A glutamate on one of the target's loops sits in the middle of this binding site, in a surface made almost entirely of loops. The target is a bacterial Raf kinase inhibitor-like protein of the YbhB/YbcL family, and the binder is a 67-residue helical minibinder.

Target sequence: MKISSPAFKHGDRIPVKYTSDGENINPELIIESVPSGAKSLVLIVDDPDAPSGTWTHWILYDLPPDLTKIPENSSIGMQGVSTSNQIAYSGPCPPSYQKHRYFFRLFALDIKIGASEGFSRDQIEKKMLNHIIESTEIMGYFSRG

Starting binder: QEEAREYARILRLLQQARDRGKLSPRQYEHYRYRFELLRSGPDEIPPSIARRIRERFRRELERILAQ

The two are predicted to dock like this:
């Protein structure tokens, strides 16, 4: 299984467009080679470099296992609640003079979670436990001024 | 009562979007599924989060109908 973006390569700077300093919308993500046993996908976007501990920027669950693309500025799947209490993508916003890594983590599950929107990361991770077939990720960094 | 009125409003907007050809049958089924899950599962998420999801759902449908 592979996740990529036409907007940035793994290890590259995330374009300002997809950050709080720009349009603050999700980049396009391309999904390939989802395992045949998958019943749903989960996407978690987080920053492990945040001073307060890992900061979750976006949670999607119950994505179709045959999905090949998450379009730019989209609201597909079920939206979870982020660390900033948002039910949508919230782009990179690191403190001034800090360079943070932003991981777009994709999980293939052998179940559907089957829940309404608004679940927290803890709730989603509890439901994912022992159901992850495969995972993959792409990372970009961002820094201000 | 206020919550039930909000769900009824969203359902009306969803049906109008379908009837006016603003949603394909597949798109309608997707929005209907999201709506039913939200209505049936409010105890598992905070009421303030559920209200924000309903408001976003309503605004999305209003935007679709305005196109």
């Amino acid at each position: 299984m592979k996740i990529s973006s036409p907007a940035f390569k793994h290890g590259d700077r995330i374009p300002v467009k997809y950050t709080s300093d720009g349009e603050n919308i999700n980049p396009e993500l391309i999904i390939e080679s989802v395992p045949s046993g998958a019943k749903s996908l989960v996407l978690i976007v987080d920053d492990p470099d945040a001073p307060s501990g890992t900061w979750t920027h976006w949670i999607l669950y119950d994505l179709p296992p045959d999905l090949t693309k998450i379009p730019e500025n989209s609201s597909i799947g079920m939206q979870g609640v982020s660390t900033s209490n948002q039910i949508a993508y919230s782009g990179p916003c690191p403190p001034s003079y800090q360079k943070h890594r932003y991981f777009f983590r994709l999980f293939a599950l052998d179940i559907k979670i089957g829940a309404s929107e608004g679940f927290s990361r803890d709730q989603i991770e509890k439901k994912m436990l022992n159901h992850i077939i495969e995972s993959t990720e792409i990372m970009g960094y961002f820094s201000r001024g | 009562q206020e919550e039930a009125r909000e769900y009824a409003r969203i359902l009306r907007l969803l049906q109008q979007a379908r009837d006016r050809g603003k949603l394909s049958p597949r798109q309608y089924e997707h929005y209907r599924y999201r709506f039913e899950l939200l209505r049936s599962g409010p105890d598992e998420i905070p009421p303030s989060i559920a209200r924000r999801i309903r408001e976003r759902f309503r605004r999305e449908l209003e935007r679709i109908l305005a196109q």

Nothing here has been made or tested, so every structure and binding effect is a prediction.

At the start, that glutamate, target Glu117, forms salt bridges with binder Arg34 on helix 2 and Arg56 on helix 3. Helix 2 also lies against target Met78 and Ser116, helix 3 against target Ile87, and the loop between the helices against target Gly118 and Phe119. Each trial makes its swaps in the parent sequence, the best binder up to that point.

## Trial 1: L37F

The predicted consequence of L37F for complex formation is a loss. Binder Leu37, on helix 2, rests against target Ser116, and with phenylalanine there the binder cannot be placed reliably. A rigid ring may be hard to accommodate so close to the target loop. The parent sequence stays.

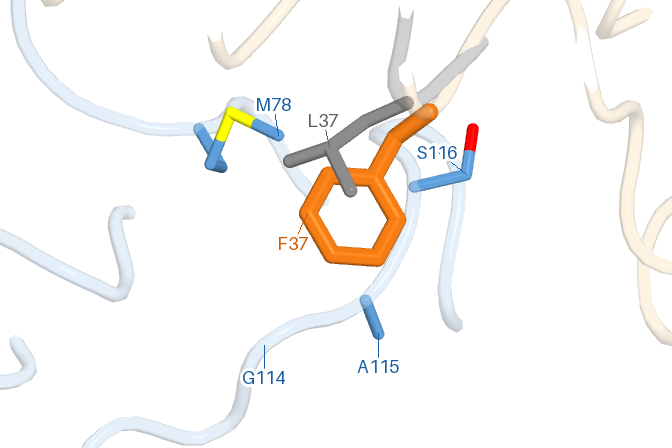
L37F near target Met78, Ala115 and Ser116, with the old side chain in gray, the new one in orange and target residues in blue. The close-ups each come from a single predicted structure, whose polar contacts are dashed; the text follows the consensus of the predictions, so the two can differ.

## Trial 2: L11D/R34K

Per the model, binding after L11D/R34K moves upward. Binder Lys34 keeps the arginine's contact with target Met78 and salt bridge to Glu117, while also packing against Glu117 and hydrogen bonding to the Gly77 backbone. Binder Ile49 settles against target Gly118. Position 11, on helix 1, makes no lasting contact either way. The slimmer lysine plausibly fits better, though the swaps are not separated. Both enter the parent sequence.

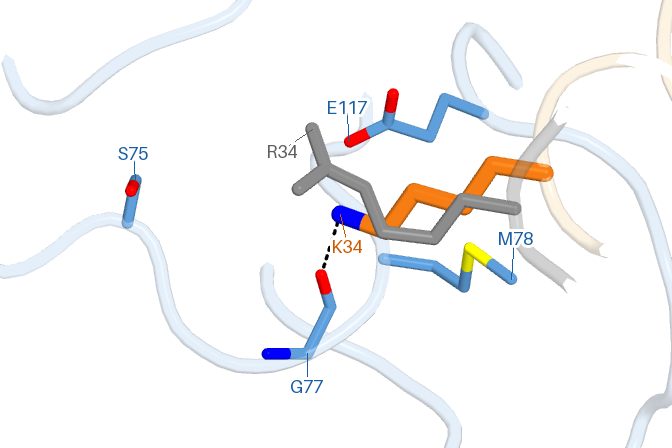
R34K with target Ser75, Gly77, Met78 and Glu117.

## Trial 3: L37Y/E44R

On this prediction, L37Y/E44R would make binding much weaker, and no dependable pose emerges. In the parent sequence, binder Glu44 ends helix 2, lying against target Phe119 and hydrogen bonding through its backbone to Gln123. The pair reverses that charge and puts another ring at 37. Either could be responsible, and neither is kept.

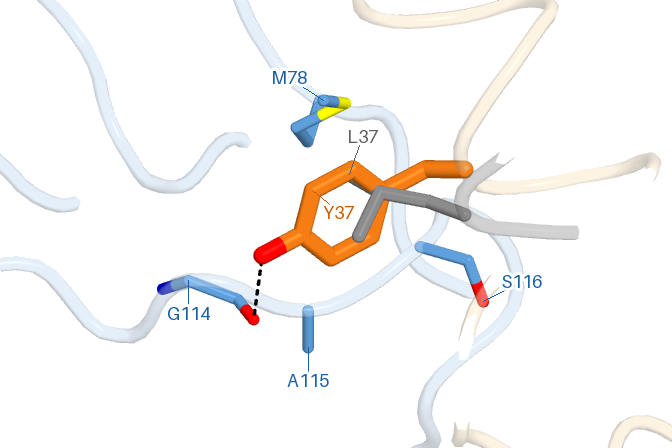
L37Y beside target Met78, Ala115 and Ser116.

## Trial 4: L38H/I45L

For L38H/I45L, the computed effect on complex formation is a large loss. Binder Leu38 only grazes target Ser116, while Ile45, in the connecting loop, packs against target Gly118 and Phe119. The variant's placement is uncertain. Leucine is as hydrophobic as isoleucine but branches differently, so shape may matter at 45, although the histidine could equally be the cause. Both are dropped.

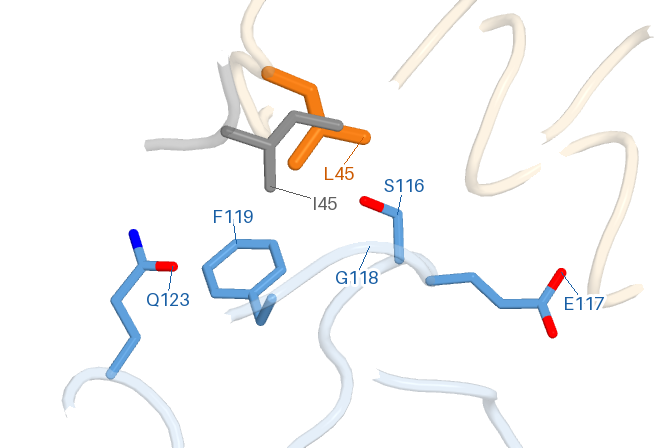
I45L with target Gly118, Phe119 and Gln123.

## Trial 5: L37E/P42D

After L37E/P42D, modelled binding falls relative to the parent sequence. Binder Glu37 keeps the contact with target Ser116 and reaches Met78. Asp42, late in helix 2, meets target Phe119 where proline had no steady partner, and binder Lys34 bonds to the target's Ser75 backbone. These additions do not explain the decline; extra negative charge near target Glu117 might. The pair is set aside.

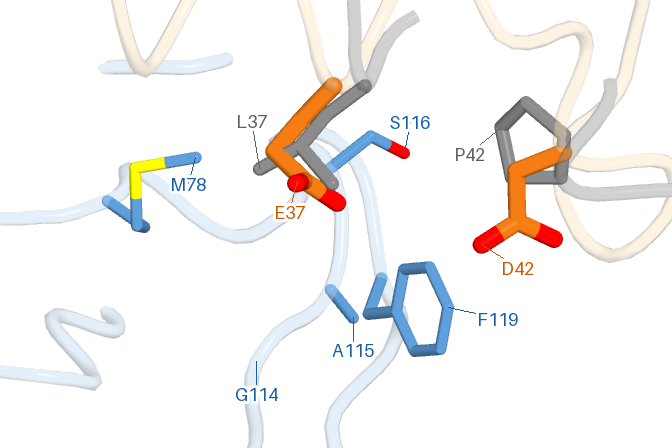
L37E/P42D with target Met78, Ser116 and Phe119.

## Trial 6: I53A

I53A is predicted to make binding far weaker. Binder Ile53, on helix 3, packs against target Ile87 and Glu117, and with alanine the complex has no trustworthy arrangement. A methyl group probably leaves a gap where the larger side chain fills the space between two target loops. Ile53 stays.

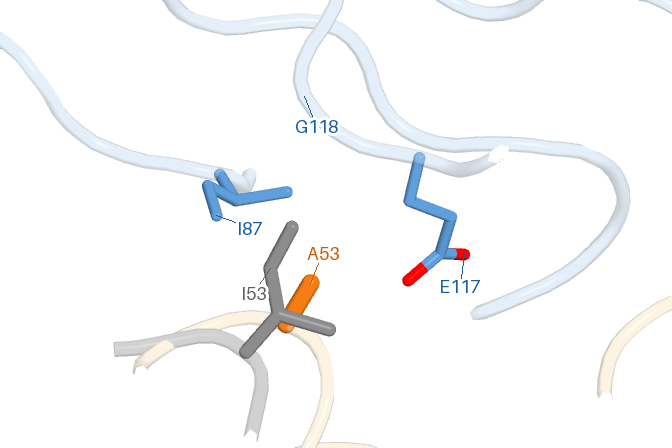
I53A facing target Ile87, Glu117 and Gly118.

## Trial 7: R56T

The expected result of R56T is a loss in complex formation. Binder Arg56 reaches from helix 3 to form a salt bridge with target Glu117, whereas the short, neutral threonine makes no persistent contact. Binder Ile49 now touches target Asn85, which apparently does not make up for the ion pair. The arginine is retained.

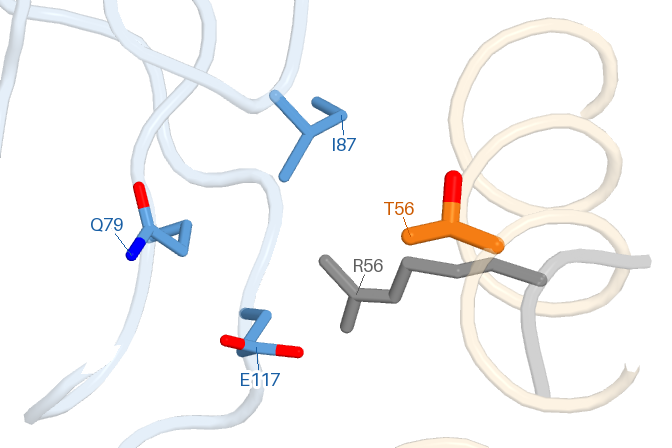
R56T with target Gln79, Ile87 and Glu117.

## Trial 8: L37R

Per the model, L37R moves binding neither clearly up nor down. Binder Arg37 keeps the contact with target Ser116, extends to Met78 and Ala115, and hydrogen bonds to the Gly114 backbone. Binder His30 and Lys34 both bond to the target's Ser75 backbone. The position evidently accepts a long, flexible side chain, but the added contacts bring no net benefit. The parent sequence is unchanged.

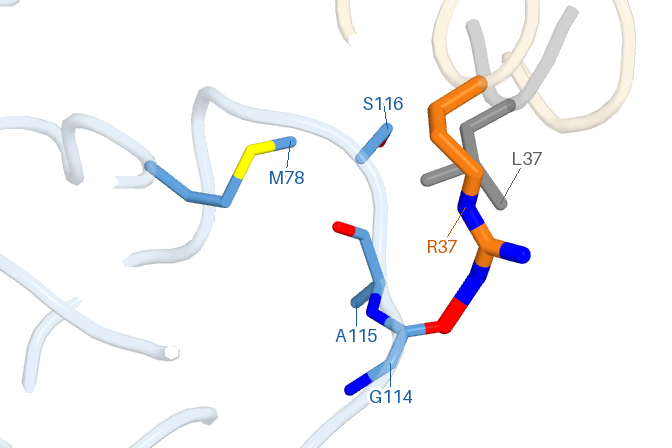
L37R alongside target Met78, Gly114, Ala115 and Ser116.

## Trial 9: L37R/I45A

On this prediction, L37R/I45A would weaken binding sharply, leaving the binder without a reliable position. Since L37R alone is about neutral in the same parent sequence, the evidence points to I45A. Alanine is probably too small to cover target Gly118 and Phe119 as binder Ile45 does. Neither swap is carried forward.

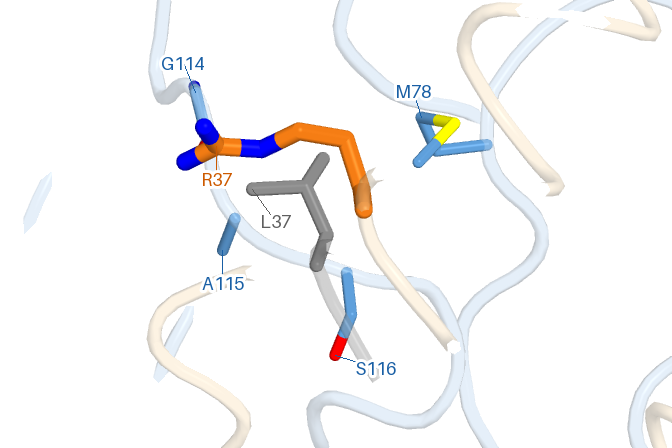
L37R, one swap of this pair, near target Met78, Ala115 and Ser116.

## Trial 10: L38N

The computed consequence of L38N for complex formation is a gain. Where leucine only brushes target Ser116, binder Asn38 lies against Glu117 and hydrogen bonds to both its side chain and its backbone. A small amide can donate and accept hydrogen bonds, which likely suits this polar loop.

The wider interface shifts too. Binder Arg26 gains a salt bridge to target Asp66, Tyr33 bonds to target Asp62, and Leu37 trades target Ser116 for Met78. Binder Glu44 loses its bond to target Gln123, and Ile49 leaves target Gly118. Asn38 joins the parent sequence.

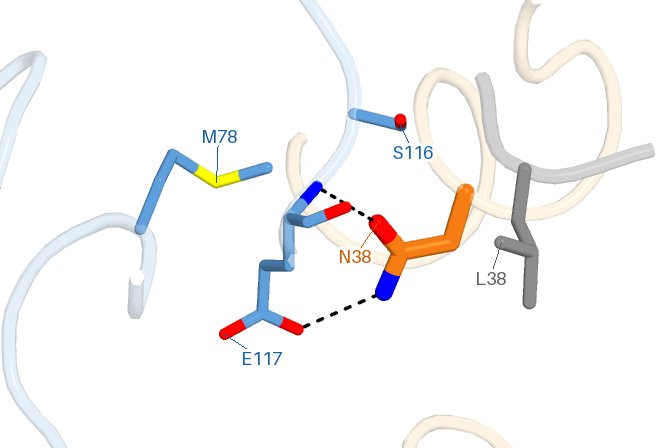
L38N with target Met78, Ser116 and Glu117.

## Trial 11: P42A

With P42A, predicted binding moves upward. Binder Pro42 by now rests on target Phe119, and alanine gives up that contact. Instead, binder Glu44 packs against Phe119 and Asn38 adds a hydrogen bond to target Ser116. The benefit looks indirect: removing proline's backbone constraint may let the end of helix 2 settle more favorably. Ala42 is carried forward.

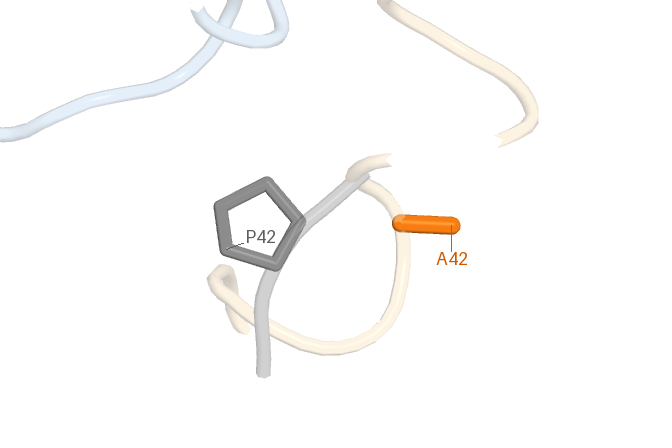
P42A, with the old binder laid onto the new pose and no target residue close enough to draw.

## Trial 12: R56Y

R56Y would make binding weaker, according to the prediction. In this parent sequence, binder Arg56 packs against target Gln79 and Ile87, bonds to the Ile87 backbone and pairs with Glu117. Tyrosine keeps only the Ile87 packing. Together with the threonine result, this suggests that the position needs positive charge and reach, which bulk cannot replace. Arg56 remains.

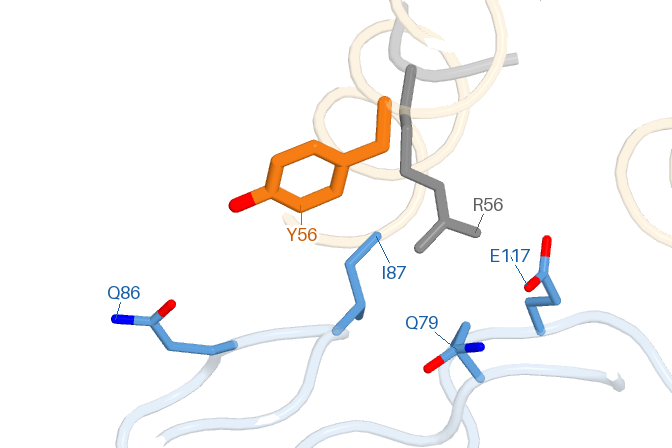
R56Y among target Gln79, Ile87 and Glu117.

## Trial 13: K34P/I49F

For complex formation, K34P/I49F brings a large predicted loss, with no convincing pose. Proline removes binder Lys34's salt bridge to target Glu117 and its bond to the Gly77 backbone, and may kink helix 2. On helix 3, binder Ile49 only skims target Val81, Asn85, Ile87 and Gly118, but a ring could still crowd them. The effects cannot be separated, and both swaps are discarded.

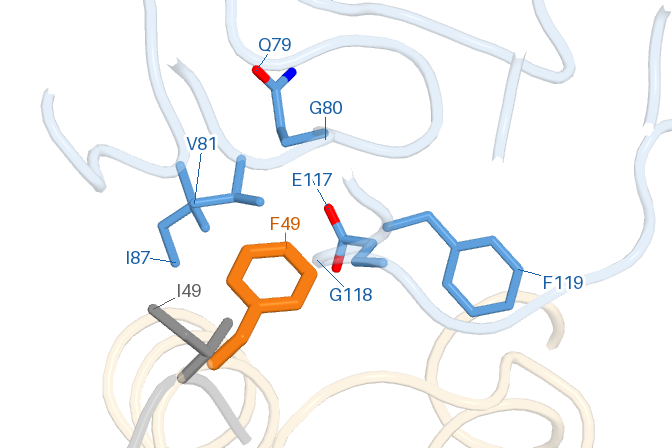
I49F near target Val81, Ile87 and Gly118, with the variant laid onto the earlier design's pose.

## Trial 14: N38R/R52A

Per the model, binding after N38R/R52A drops steeply, and the docking becomes uncertain. Binder Asn38 hydrogen bonds to target Ser116 and Glu117 at short range, where arginine may be too long despite its complementary charge. Alanine at 52, on helix 3, cannot make arginine's bond to the target's Asn85 backbone. Either change could account for the result. The parent sequence stands.

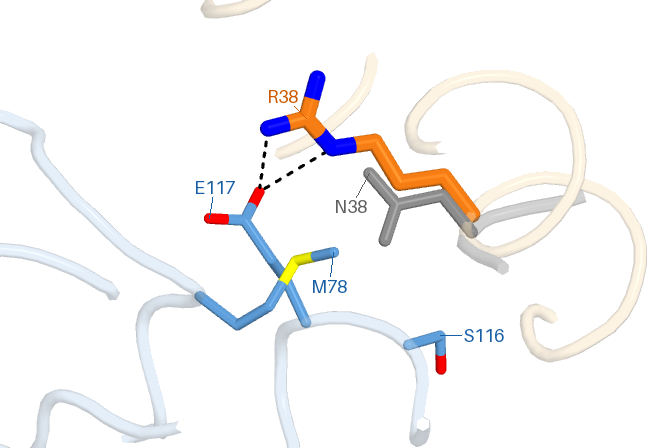
N38R beside target Met78, Ser116 and Glu117.

## Trial 15: I53K

On this prediction, I53K would make binding much weaker. Binder Lys53 still lies against target Glu117 and gains a hydrogen bond to Ser116, but it leaves Ile87. Binder Lys34 and Arg56 also lose their bonds to the target backbone at Gly77 and Ile87, respectively. With alanine failing too, position 53 seems to need a substantial hydrophobic side chain, even beside an acid. The swap is rejected.

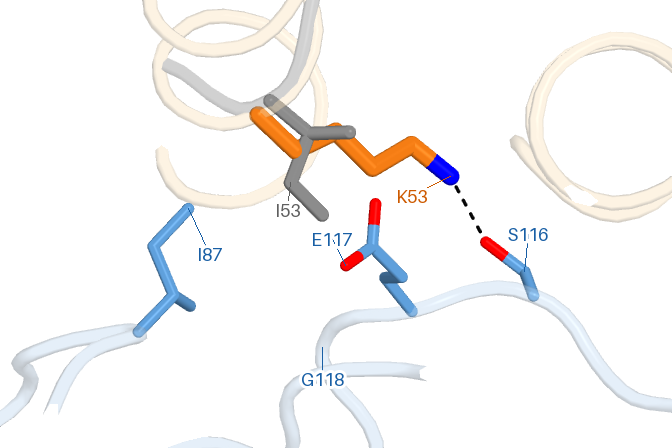
I53K with target Ile87, Ser116 and Glu117.

## Trial 16: I49K

The modelled effect of I49K on complex formation is a large loss. Binder Lys49 engages more than isoleucine does, packing against target Ile87 and Gly118 and bonding to the Gly118 backbone, and Lys34 gains a bond to the target's Ser75 backbone. However, binder Leu37 loses target Met78, Asn38 loses its bond to target Ser116, and Ile45 loses target Gly118. The lysine may satisfy itself by displacing its neighbors. Ile49 stays.

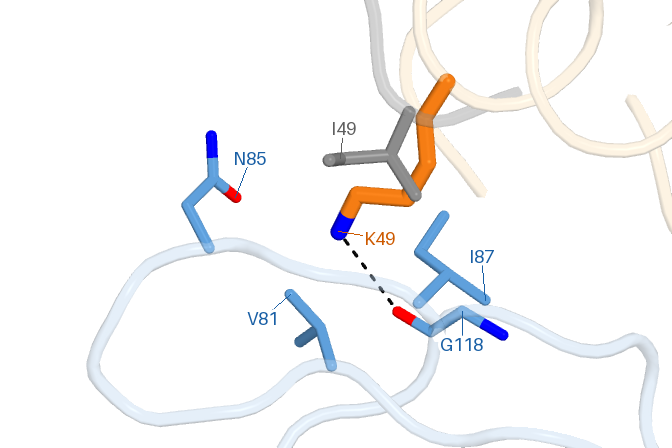
I49K among target Val81, Asn85, Ile87 and Gly118.

## Trial 17: K34H/E44A

Computed binding after K34H/E44A moves far downward, and no pose is dependable. Histidine is shorter than binder Lys34 and mostly neutral, so it is unlikely to preserve the salt bridge with target Glu117. Alanine removes most of the side chain that binder Glu44 lays against target Phe119. The share of each is unknown, and neither is kept.

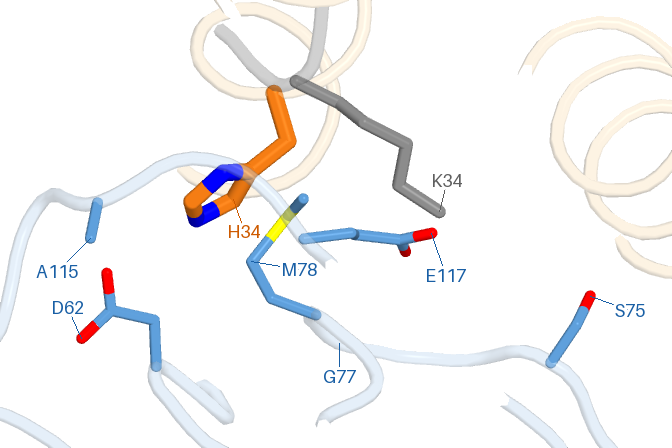
K34H with target Gly77, Met78 and Glu117.

## Trial 18: R26W/R52I

R26W/R52I is expected to make binding weaker. Binder Trp26, early in helix 2, finds no stable partner in place of the salt bridge to target Asp66, and Tyr33 loses its bond to target Asp62. Ile52 only grazes target Asn85 and Ile87, without arginine's bond to the Asn85 backbone. Binder Ile49 packs against target Val81 and Gly118, seemingly too little to offset the polar contacts lost. Both arginines remain.

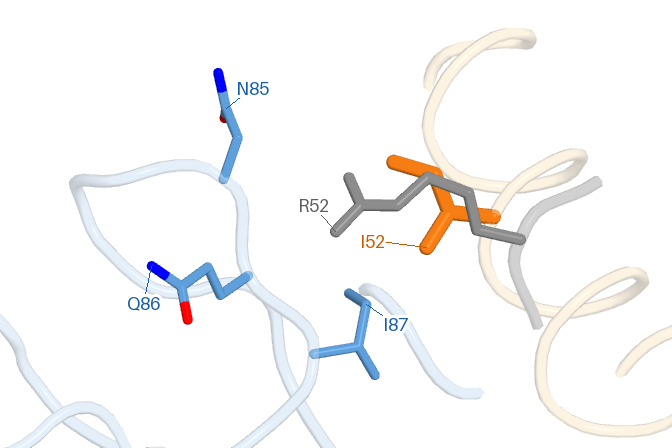
R52I near target Asn85, Gln86 and Ile87.

## Trial 19: E6D/L37N

The predicted consequence of E6D/L37N for complex formation is a gain. Position 6, on helix 1, has no lasting target contact before or after. Binder Leu37 packs against target Met78, Gly114 and Ala115, while asparagine keeps only Ala115. Binder Lys34 loses its bond to the target's Gly77 backbone, and Asn38 its bond to target Ser116. The contacts do not explain the improvement, and neither swap is isolated. Both are kept.

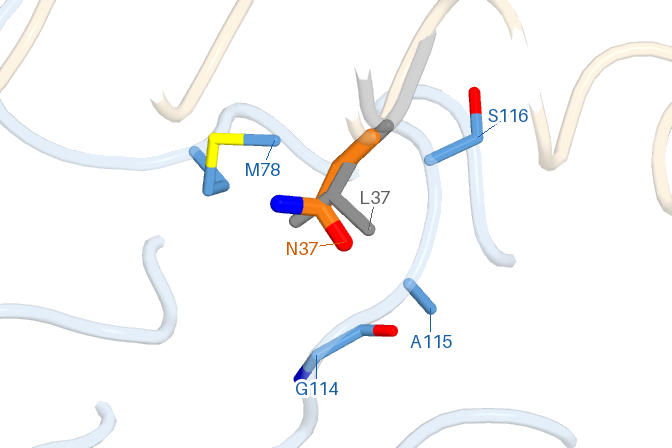
L37N with target Met78, Gly114, Ala115 and Ser116.

## What the target wants

The best design overall carries E6D/L11D/R34K/L37N/L38N/P42A. It is predicted to bind far better than the starting binder, with a confidently modelled interface.

Final binder: QEEARDYARIDRLLQQARDRGKLSPRQYEHYRYKFENNRSGADEIPPSIARRIRERFRRELERILAQ

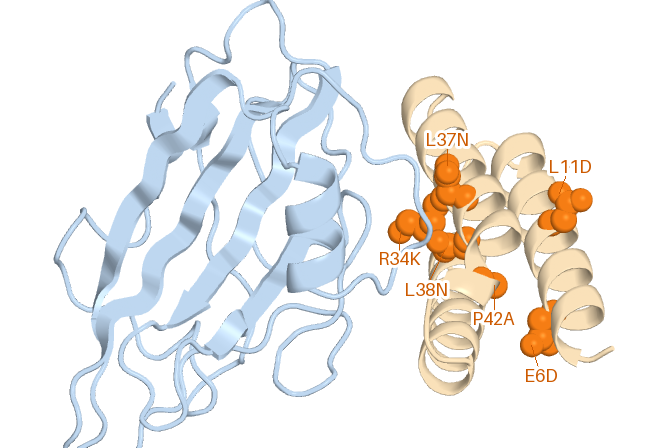
The final complex, with the target in pale blue, the binder in pale orange and side chains that differ from the start as orange spheres.

The predictions favor surrounding target Glu117 with complementary side chains: positive charges at binder Lys34 and Arg56, a small hydrogen-bonding amide at Asn38, and hydrophobic bulk at Ile53, which also meets target Ile87. They also favor Ile45 over target Gly118 and Phe119, and alanine over proline at 42.

At the rim, binder Arg26 pairs with target Asp66, Tyr33 contacts target Asp62 and Met78, Glu44 meets target Phe119 and Gln123, and Arg52 bonds to the target's Asn85 backbone. These look worth preserving, though they are changed only in pairs or not at all. Position 37 is more permissive, accommodating leucine, arginine or asparagine.

The predictions argue against aromatic rings at 37, shrinking the isoleucines at 45 or 53, lysine at 49 or 53, and neutral replacements for Arg56. They favor keeping the arrangement around target Glu117 intact over adding contacts that disturb it.